# Minibinder design against a Marfavirus protease inhibitor

The target was a protease inhibitor from Marfavirus, possibly a single domain of it.

Target sequence: MSVTGKTFKLTDEKFKEYLGRYSTIAEVFVECNPTNLPFKVLACDEGGNILAIEIPGGKVLRADEDELSEYWCIFLDTAYNRDMPGFHLVEADPVVAPSEEETGYYVLTVNKDSKAILGPLTSKDAYEFAERQALNAVPEVVVQVLKIEATASVEVKFK

Starting binder: GKTIEESIEQLVKMMQYKGNREHVYDFKLYIRYEFPEKFDEIIKEAQKNLPEDIAKELLAYVNQ

Folding the sequences together gives this model.
């Protein structure tokens, strides 16, 4: 049976390798999933290669689209076969708490000439990431955790 | 498990998608594991189905 619908996470070793951001997929994955949370497989090809995944918080990564246009698949089927060389995806329990753990948090990192924004994240992930950014930053860098309240604010717009 | 023909086709496809070339190292390990006596033959057949410059690049990944 296909692994579509199952939940996996990168092994800690592979995620550490991804933090080096050697490739486009490592860079994109870390940006969307900076704490290596389990992700859901949305689609596979005939051979079991993973074509699409859903990160907790609702971000979807699809091979052959957008940032991943040069990839026909995100992960090879060998990645989740424990008995094969190249194994680095472990089946994990879903992050079901996202429906119970509110997302909509963002981390804004401001340097003199640049801004970077990461999210949407859960509160836990946003504060964890912000703490790590602040610990590694020079004093001039400002790191902020933002919560979007736009739904309420937009409802009171006047022309 | 992939057949020998499917493995050749996948190698060719991986080289056609520039991003997936980073996956060739892991896949060649799979081929060595599944088809140890046919490994060189599989690589040579994949090279035949690629432009010369890309076939040379495949060999570089395989020899890592």
């Amino acid at each position: 049976m296909s692994v579509t619908g199952k939940t996996f996470k990168l092994t800690d070793e592979k995620f550490k390798e991804y933090l080096g951001r050697y490739s486009t997929i490592a860079e994109v994955f870390v940006e969307c999933n900076p704490t290596n949370l389990p992700f859901k497989v949305l689609a596979c090809d005939e051979g079991g290669n993973i074509l699409a995944i859903e990160i907790p918080g609702g971000k979807v990564l699809r091979a052959d689209e957008d940032e991943l246009s040069e990839y026909w698949c995100i992960f090879l089927d060998t990645a989740y076969n424990r008995d094969m060389p190249g194994f680095h995806l472990v089946e994990a329990d879903p992050v079901v708490a996202p429906s119970e753990e509110e997302t909509g948090y963002y981390v804004l990192t401001v340097n003199k000439d640049s801004k970077a924004i990461l999210g949407p994240l859960t509160s836990k992930d946003a504060y964890e990431f912000a703490e790590r950014q602040a610990l590694n930053a020079v004093p001039e860098v400002v790191v902020q955790v933002l919560k979007i309240e736009a739904t309420a604010s937009v409802e009171v717009k006047f022309k | 498990g992939k057949t020998i023909e499917e493995s050749i086709e996948q190698l060719v496809k991986m080289m056609q998608y520039k991003g997936n070339r980073e996956h060739v190292y892991d896949f060649k390990l799979y081929i060595r594991y599944e088809f140890p006596e046919k490994f060189d033959e599989i690589i040579k057949e994949a090279q035949k189905n690629l432009p010369e410059d890309i076939a040379k690049e495949l060999l570089a990944y395989v020899n890592q």

All structures and binding outcomes described here came from computation, and none was measured.

## Around the target's Glu70–Trp72 loop

Once the Lys13Met and Gly19His variant was adopted, the binder was predicted to hold the target far more loosely. Its Lys13 had rested against the target's Trp72, and its Gly19 had made a backbone-to-backbone hydrogen bond with Glu70. The variant could not be placed reliably. Such a close backbone approach may leave no room for a histidine ring, though either edit could have been responsible. The starting design remained the incumbent.

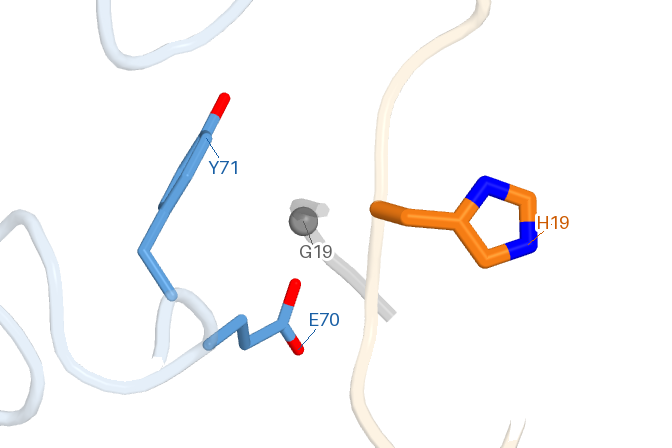
Gly19His near the target's Glu70 and Tyr71, with the variant laid onto the earlier pose, the old side chain in gray, the new one in orange and target residues in blue. Only one of the repeated predictions is pictured each time, with dashes for its possible hydrogen bonds; the text goes by what most predictions agree on, which may be fewer bonds.

The next step made two edits, Tyr17Lys and Gly19Ala, and the predicted outcome was a decline in binding. The binder's Tyr17, in the loop between helices 1 and 2, had lain against the target's Glu70, Tyr71 and Trp72. Again no convincing pose emerged. Lysine lacks tyrosine's broad ring, and even alanine might crowd position 19. Both edits were dropped.

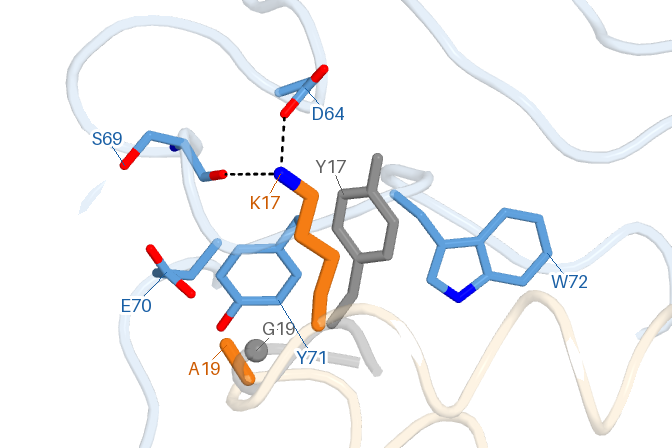
Tyr17Lys and Gly19Ala beside the target's Glu70, Tyr71 and Trp72.

Predicted binding after Lys13Pro, Asp26Asn and Glu34Phe was worse than the incumbent's. The binder docked differently, with Pro13 against the target's Tyr22 instead of Trp72. In helix 2, Asp26 had touched the target's Gly86 and Glu34 had grazed Met84, but neither replacement held a lasting contact. Proline may have disturbed helix 1, since it cannot donate a backbone hydrogen bond. The variant was set aside.

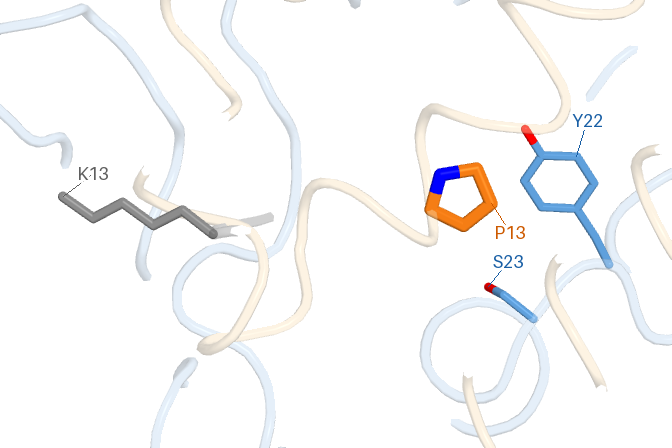
Lys13Pro near the target's Tyr22 and Ser23, with the old binder laid onto the new pose.

## Along the binder's helix 2

With Tyr25Pro and Tyr30Asp in place, the binder was predicted to bind more tightly. Position 25 stayed clear of the target before and after. Tyr30 had leaned on the target's Thr78 and Met84, and Asp30 kept those contacts while adding hydrogen bonds to Thr78 and the Gly86 backbone. A short carboxylate plausibly suits these nearby donors, although the proline may also have contributed.

Elsewhere, the binder's Asp26 gained a salt bridge to the target's Lys14, Glu34 settled against Met84, and Gln10 lost its hydrogen bond to Asn49. This variant became the incumbent.

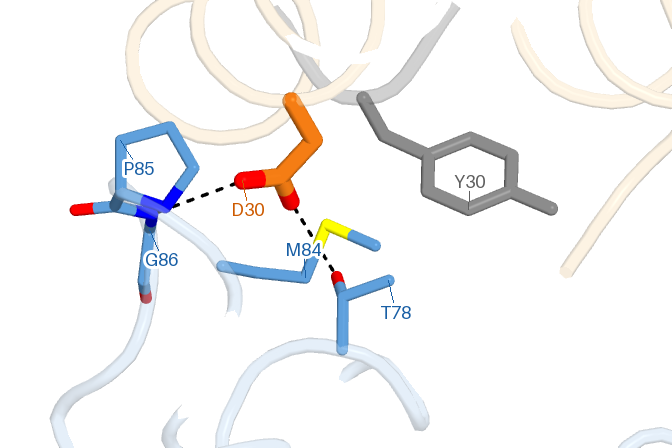
Tyr30Asp among the target's Thr78, Met84, Pro85 and Gly86.

Tyr17Met, Asn20Leu and Glu22Asp were then introduced together, and the computed result was a steep decline, with no dependable pose. Besides Tyr17's ring, the binder gave up the Asn20 amide, which had nestled against the target's Tyr71 and Trp72 and hydrogen-bonded to the backbone of Trp72 and Cys73. A leucine side chain cannot make such bonds. Glu22 had hydrogen-bonded to the target's Ser23 and Tyr71, perhaps beyond aspartate's reach. These effects could not be separated, and none of the edits was kept.

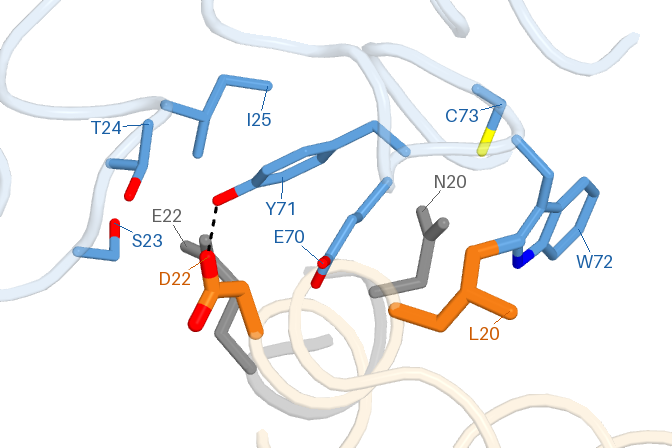
Glu22Asp and Asn20Leu near the target's Ser23, Tyr71, Trp72 and Cys73.

After Asp30Arg and Glu34Leu, modelled binding fell below the incumbent's. Arg30 formed a salt bridge with the target's Asp77 and still touched Thr78, but lacked aspartate's hydrogen bonds and its contact with Met84. Leu34 lay against Met84 as glutamate had, and the binder's Asp26 lost its bridge to Lys14. The new charge pair apparently did not repay the losses, and the incumbent stayed.

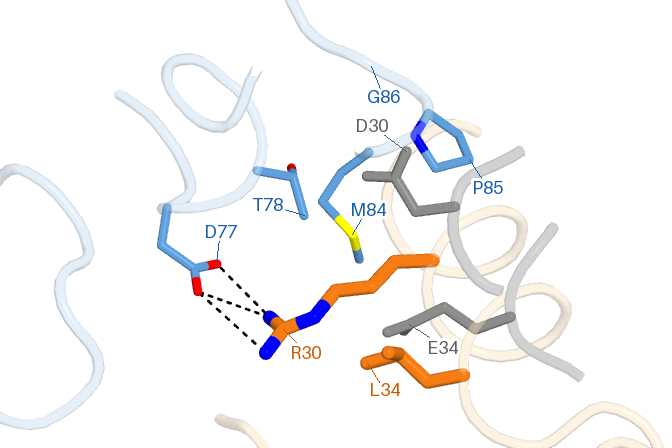
Asp30Arg and Glu34Leu near the target's Asp77, Thr78 and Met84.

Carrying Gly19Glu alone, the binder was expected to bind far more weakly, and the edit was discarded. No credible pose remained in place of the one with glycine's backbone bond to the target's Glu70. Charge repulsion is possible, but the histidine and alanine variants had also lost their poses. A lack of room, or a need for glycine's backbone flexibility, would fit all three.

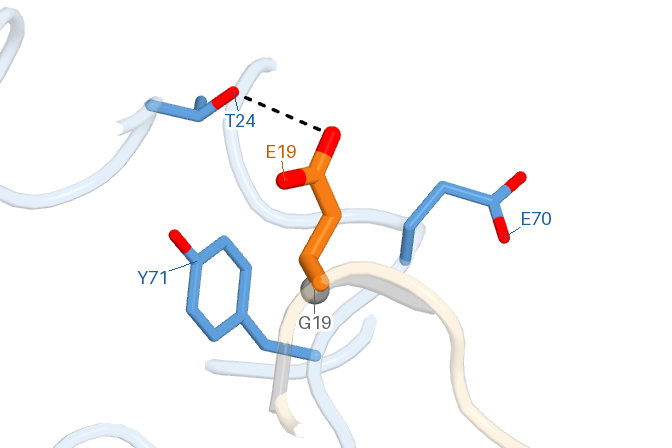
Gly19Glu beside the target's Thr24, Glu70 and Tyr71.

The following step was His23Met, and the prediction was an improvement. His23 had touched the target's Leu76 and hydrogen-bonded to the Ile74 backbone. Met23 gave up that bond and fitted against both Tyr71 and Leu76, while the binder's Glu22 lost its hold on Tyr71. A flexible, nonpolar side chain seems to suit this hydrophobic spot well enough to outweigh the lost hydrogen bonds. The edit was carried forward.

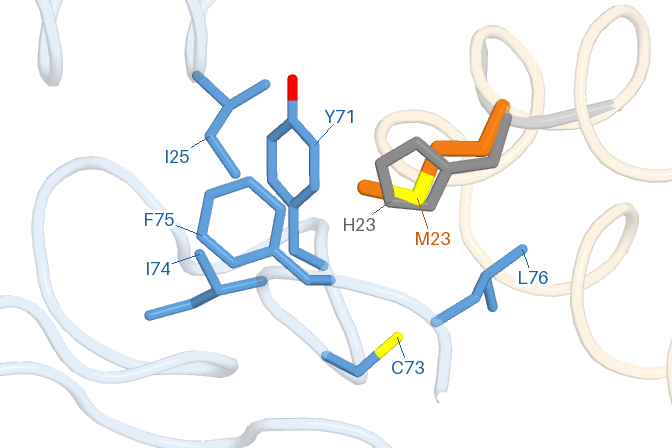
His23Met among the target's Tyr71, Ile74 and Leu76.

Predicted binding after Lys18Pro was on par with the incumbent's. Both residues rested on the target's Glu70, suggesting that lysine's charge added little. Position 18 begins helix 2, where proline is usually easy to accommodate. The incumbent was unchanged.

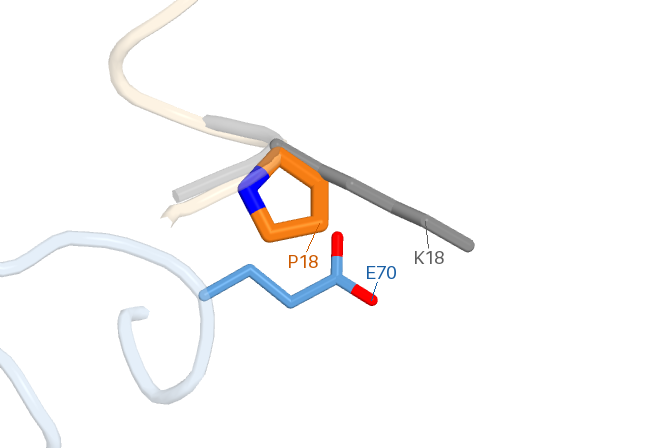
Lys18Pro next to the target's Glu70.

## Helix 1 at Trp72 and helix 2 at Thr78–Gly86

Once Lys13Tyr was in place, the binder was predicted to bind more loosely. Tyrosine lay against the target's Trp72 just as lysine had, so the contacts did not explain the drop. Lysine's positive charge may interact favorably with the tryptophan ring, and it was retained.

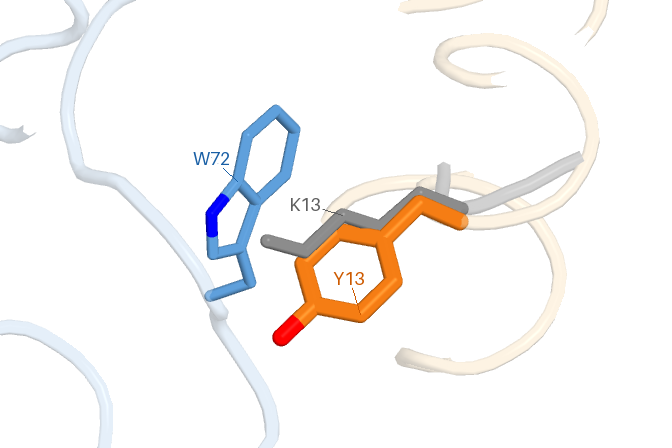
Lys13Tyr against the target's Trp72.

Another step introduced Lys28Ser, with essentially no change in computed binding. Neither residue at this helix 2 position engaged the target steadily. The neighboring Leu29 lost its contact with the target's Pro85 at no evident cost. The edit was not taken up.

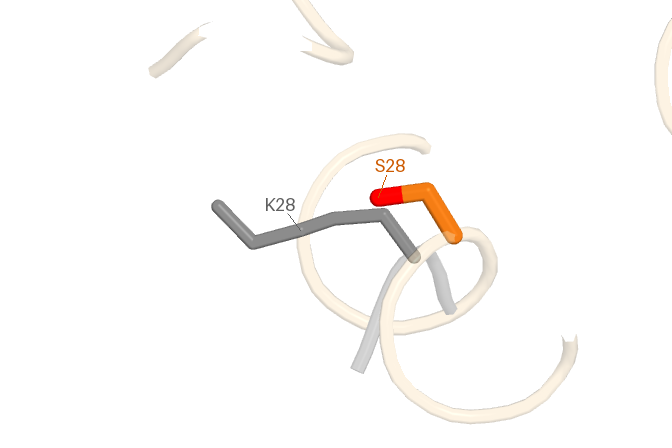
Lys28Ser, with no target residue near enough to be drawn.

Modelled binding after Asp30Tyr and Glu37Asp was worse than the incumbent's. The restored tyrosine touched the target's Thr78 and Met84 without aspartate's hydrogen bonds, while loop position 37 remained off the interface. The binder's Glu22 regained its bond to Tyr71 and Phe27 reached Thr78, evidently without compensating. This supported the value of Asp30, though the second edit left some doubt. Neither was kept.

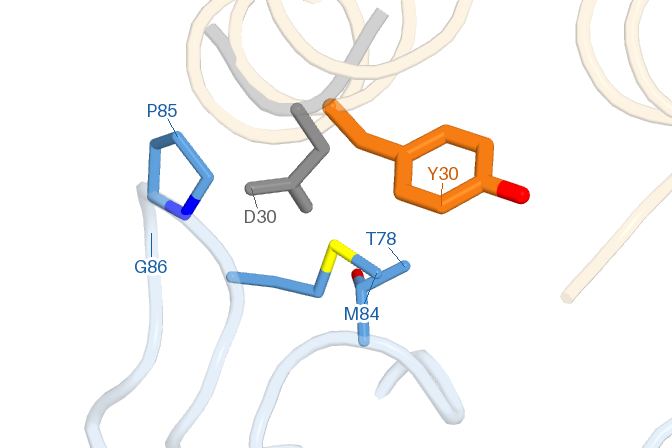
Asp30Tyr beside the target's Thr78, Met84 and Gly86.

The variant with Lys13Phe and Tyr33Met was predicted to bind much more loosely. Phe13 still met the target's Trp72. Tyr33 had covered Met84 and Pro85, whereas Met33 only brushed Met84. The binder's Asp30 also lost its hydrogen bonds, and Glu34 came away from Met84. The Tyr33 ring may brace this end of helix 2, but removing Lys13 probably cost something too. The incumbent stood.

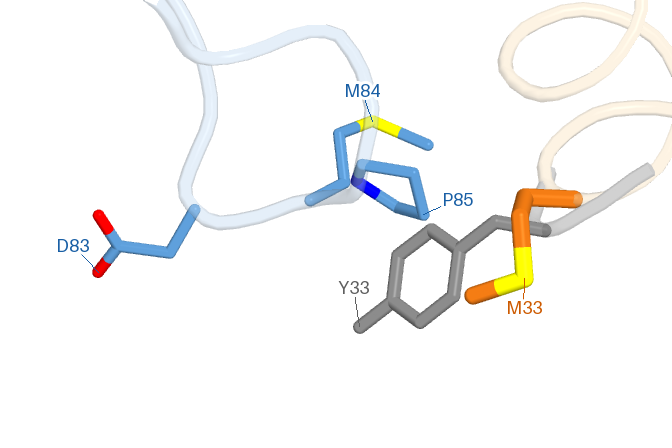
Tyr33Met near the target's Asp83, Met84 and Pro85.

## The interface rim and the supporting helices

Lys18Pro, Asp26Asn and Phe35His were made in one step, and the predicted outcome was an improvement. Pro18 kept the contact with the target's Glu70. Asn26 gave up the salt bridge to the target's Lys14 and only skimmed Gly86 and His88, while loop position 35 made no regular contact as either residue. The contacts offered no clear reason for the gain, and Lys18Pro alone had made little difference. All three edits entered the incumbent.

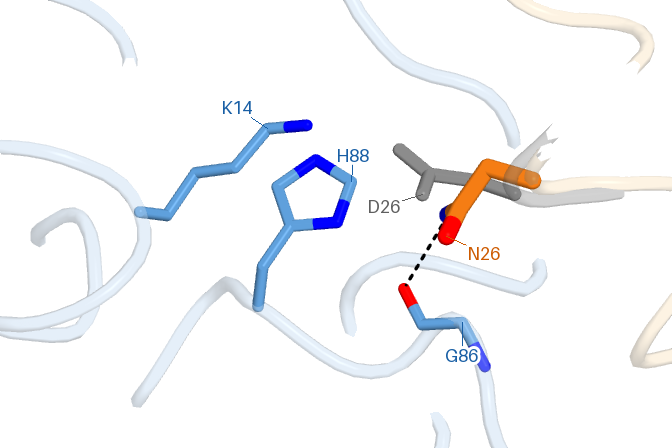
Asp26Asn near the target's Lys14, Gly86 and His88.

Computed binding after Ser7Thr, Ile31Val and Tyr61Leu was better than the incumbent's. These positions, in helices 1, 2 and 4, had no stable contact with the target before or after. However, the binder's Gln10 gained a hydrogen bond to the target's Asp77, perhaps through a small shift in how the helices sat together. The edits were carried forward as a set.

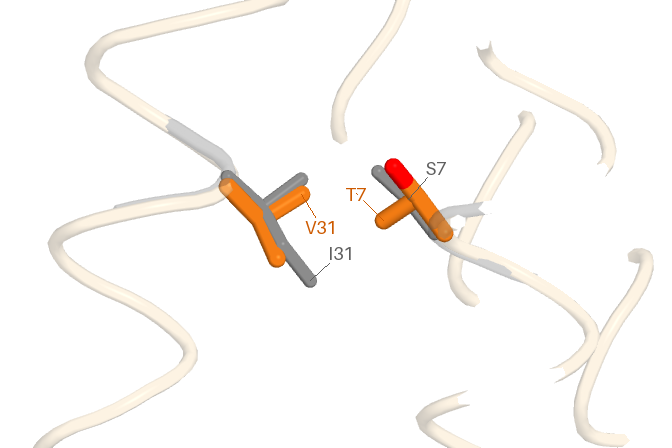
Ser7Thr and Ile31Val, with no target residue within drawing range.

With Lys13Leu, the binder was expected to bind more weakly. Leucine still touched the target's Trp72, but the binder's Gln10 lost its hydrogen bonds to both Asp77 and Asn49, the latter having re-formed by then. As with tyrosine, contact with Trp72 was apparently not enough to replace lysine. The edit was dropped.

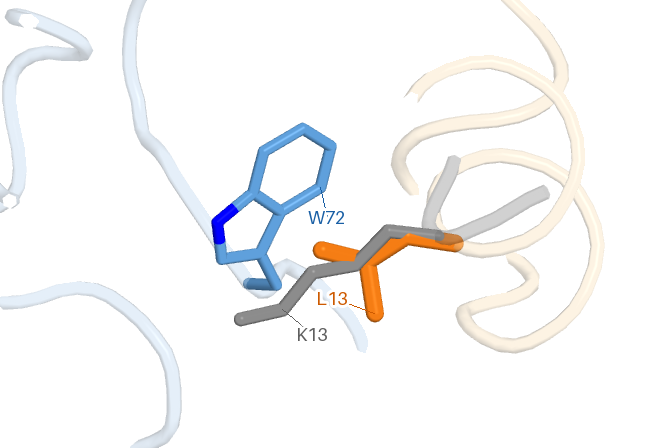
Lys13Leu against the target's Trp72.

## What the target favors

The best design overall was the incumbent that emerged from Ser7Thr, Ile31Val and Tyr61Leu. It also carried Lys18Pro, His23Met, Tyr25Pro, Asp26Asn, Tyr30Asp and Phe35His. It was predicted to bind far better than the starting design, with a confidently modelled interface.

Final binder: GKTIEETIEQLVKMMQYPGNREMVPNFKLDVRYEHPEKFDEIIKEAQKNLPEDIAKELLALVNQ

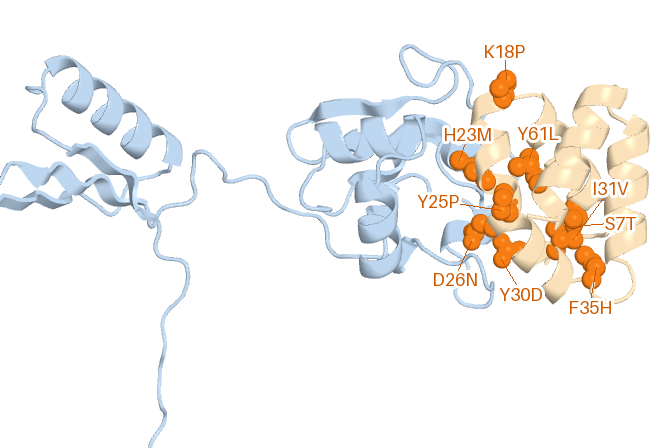
The whole final complex, with the target in pale blue, the binder in pale orange and side chains that differ from the start as orange spheres.

At the target's Glu70–Cys73 loop, the predictions favored glycine at binder position 19 and lysine at 13. Every variant that replaced either fared worse, even when position 13 kept touching Trp72. They also favored keeping the Tyr17 ring and the Asn20 amide, though these were only changed alongside other edits.

Around the target's Tyr71 and Leu76, nonpolar methionine was preferred to histidine at position 23, with the binder's Met14 and Phe27 also resting on Leu76. At the target's Thr78–Gly86 stretch, the better designs had a short hydrogen-bond acceptor, Asp30, and an aromatic Tyr33 over Met84 and Pro85. In the final model, the binder's Gln10 added polar links to Asn49 and Asp77, Lys2 paired with Asp77, and Asn26 bonded to the Gly86 backbone. Positions 18 and 28 tolerated the edits tried.

The predictions argued against any side chain at 19, uncharged replacements at 13 and bulky residues at 30. They also gave little reason to pursue salt bridges for their own sake, since a variant that gained one to Asp77 fared worse and a variant that shed the one to Lys14 fared better.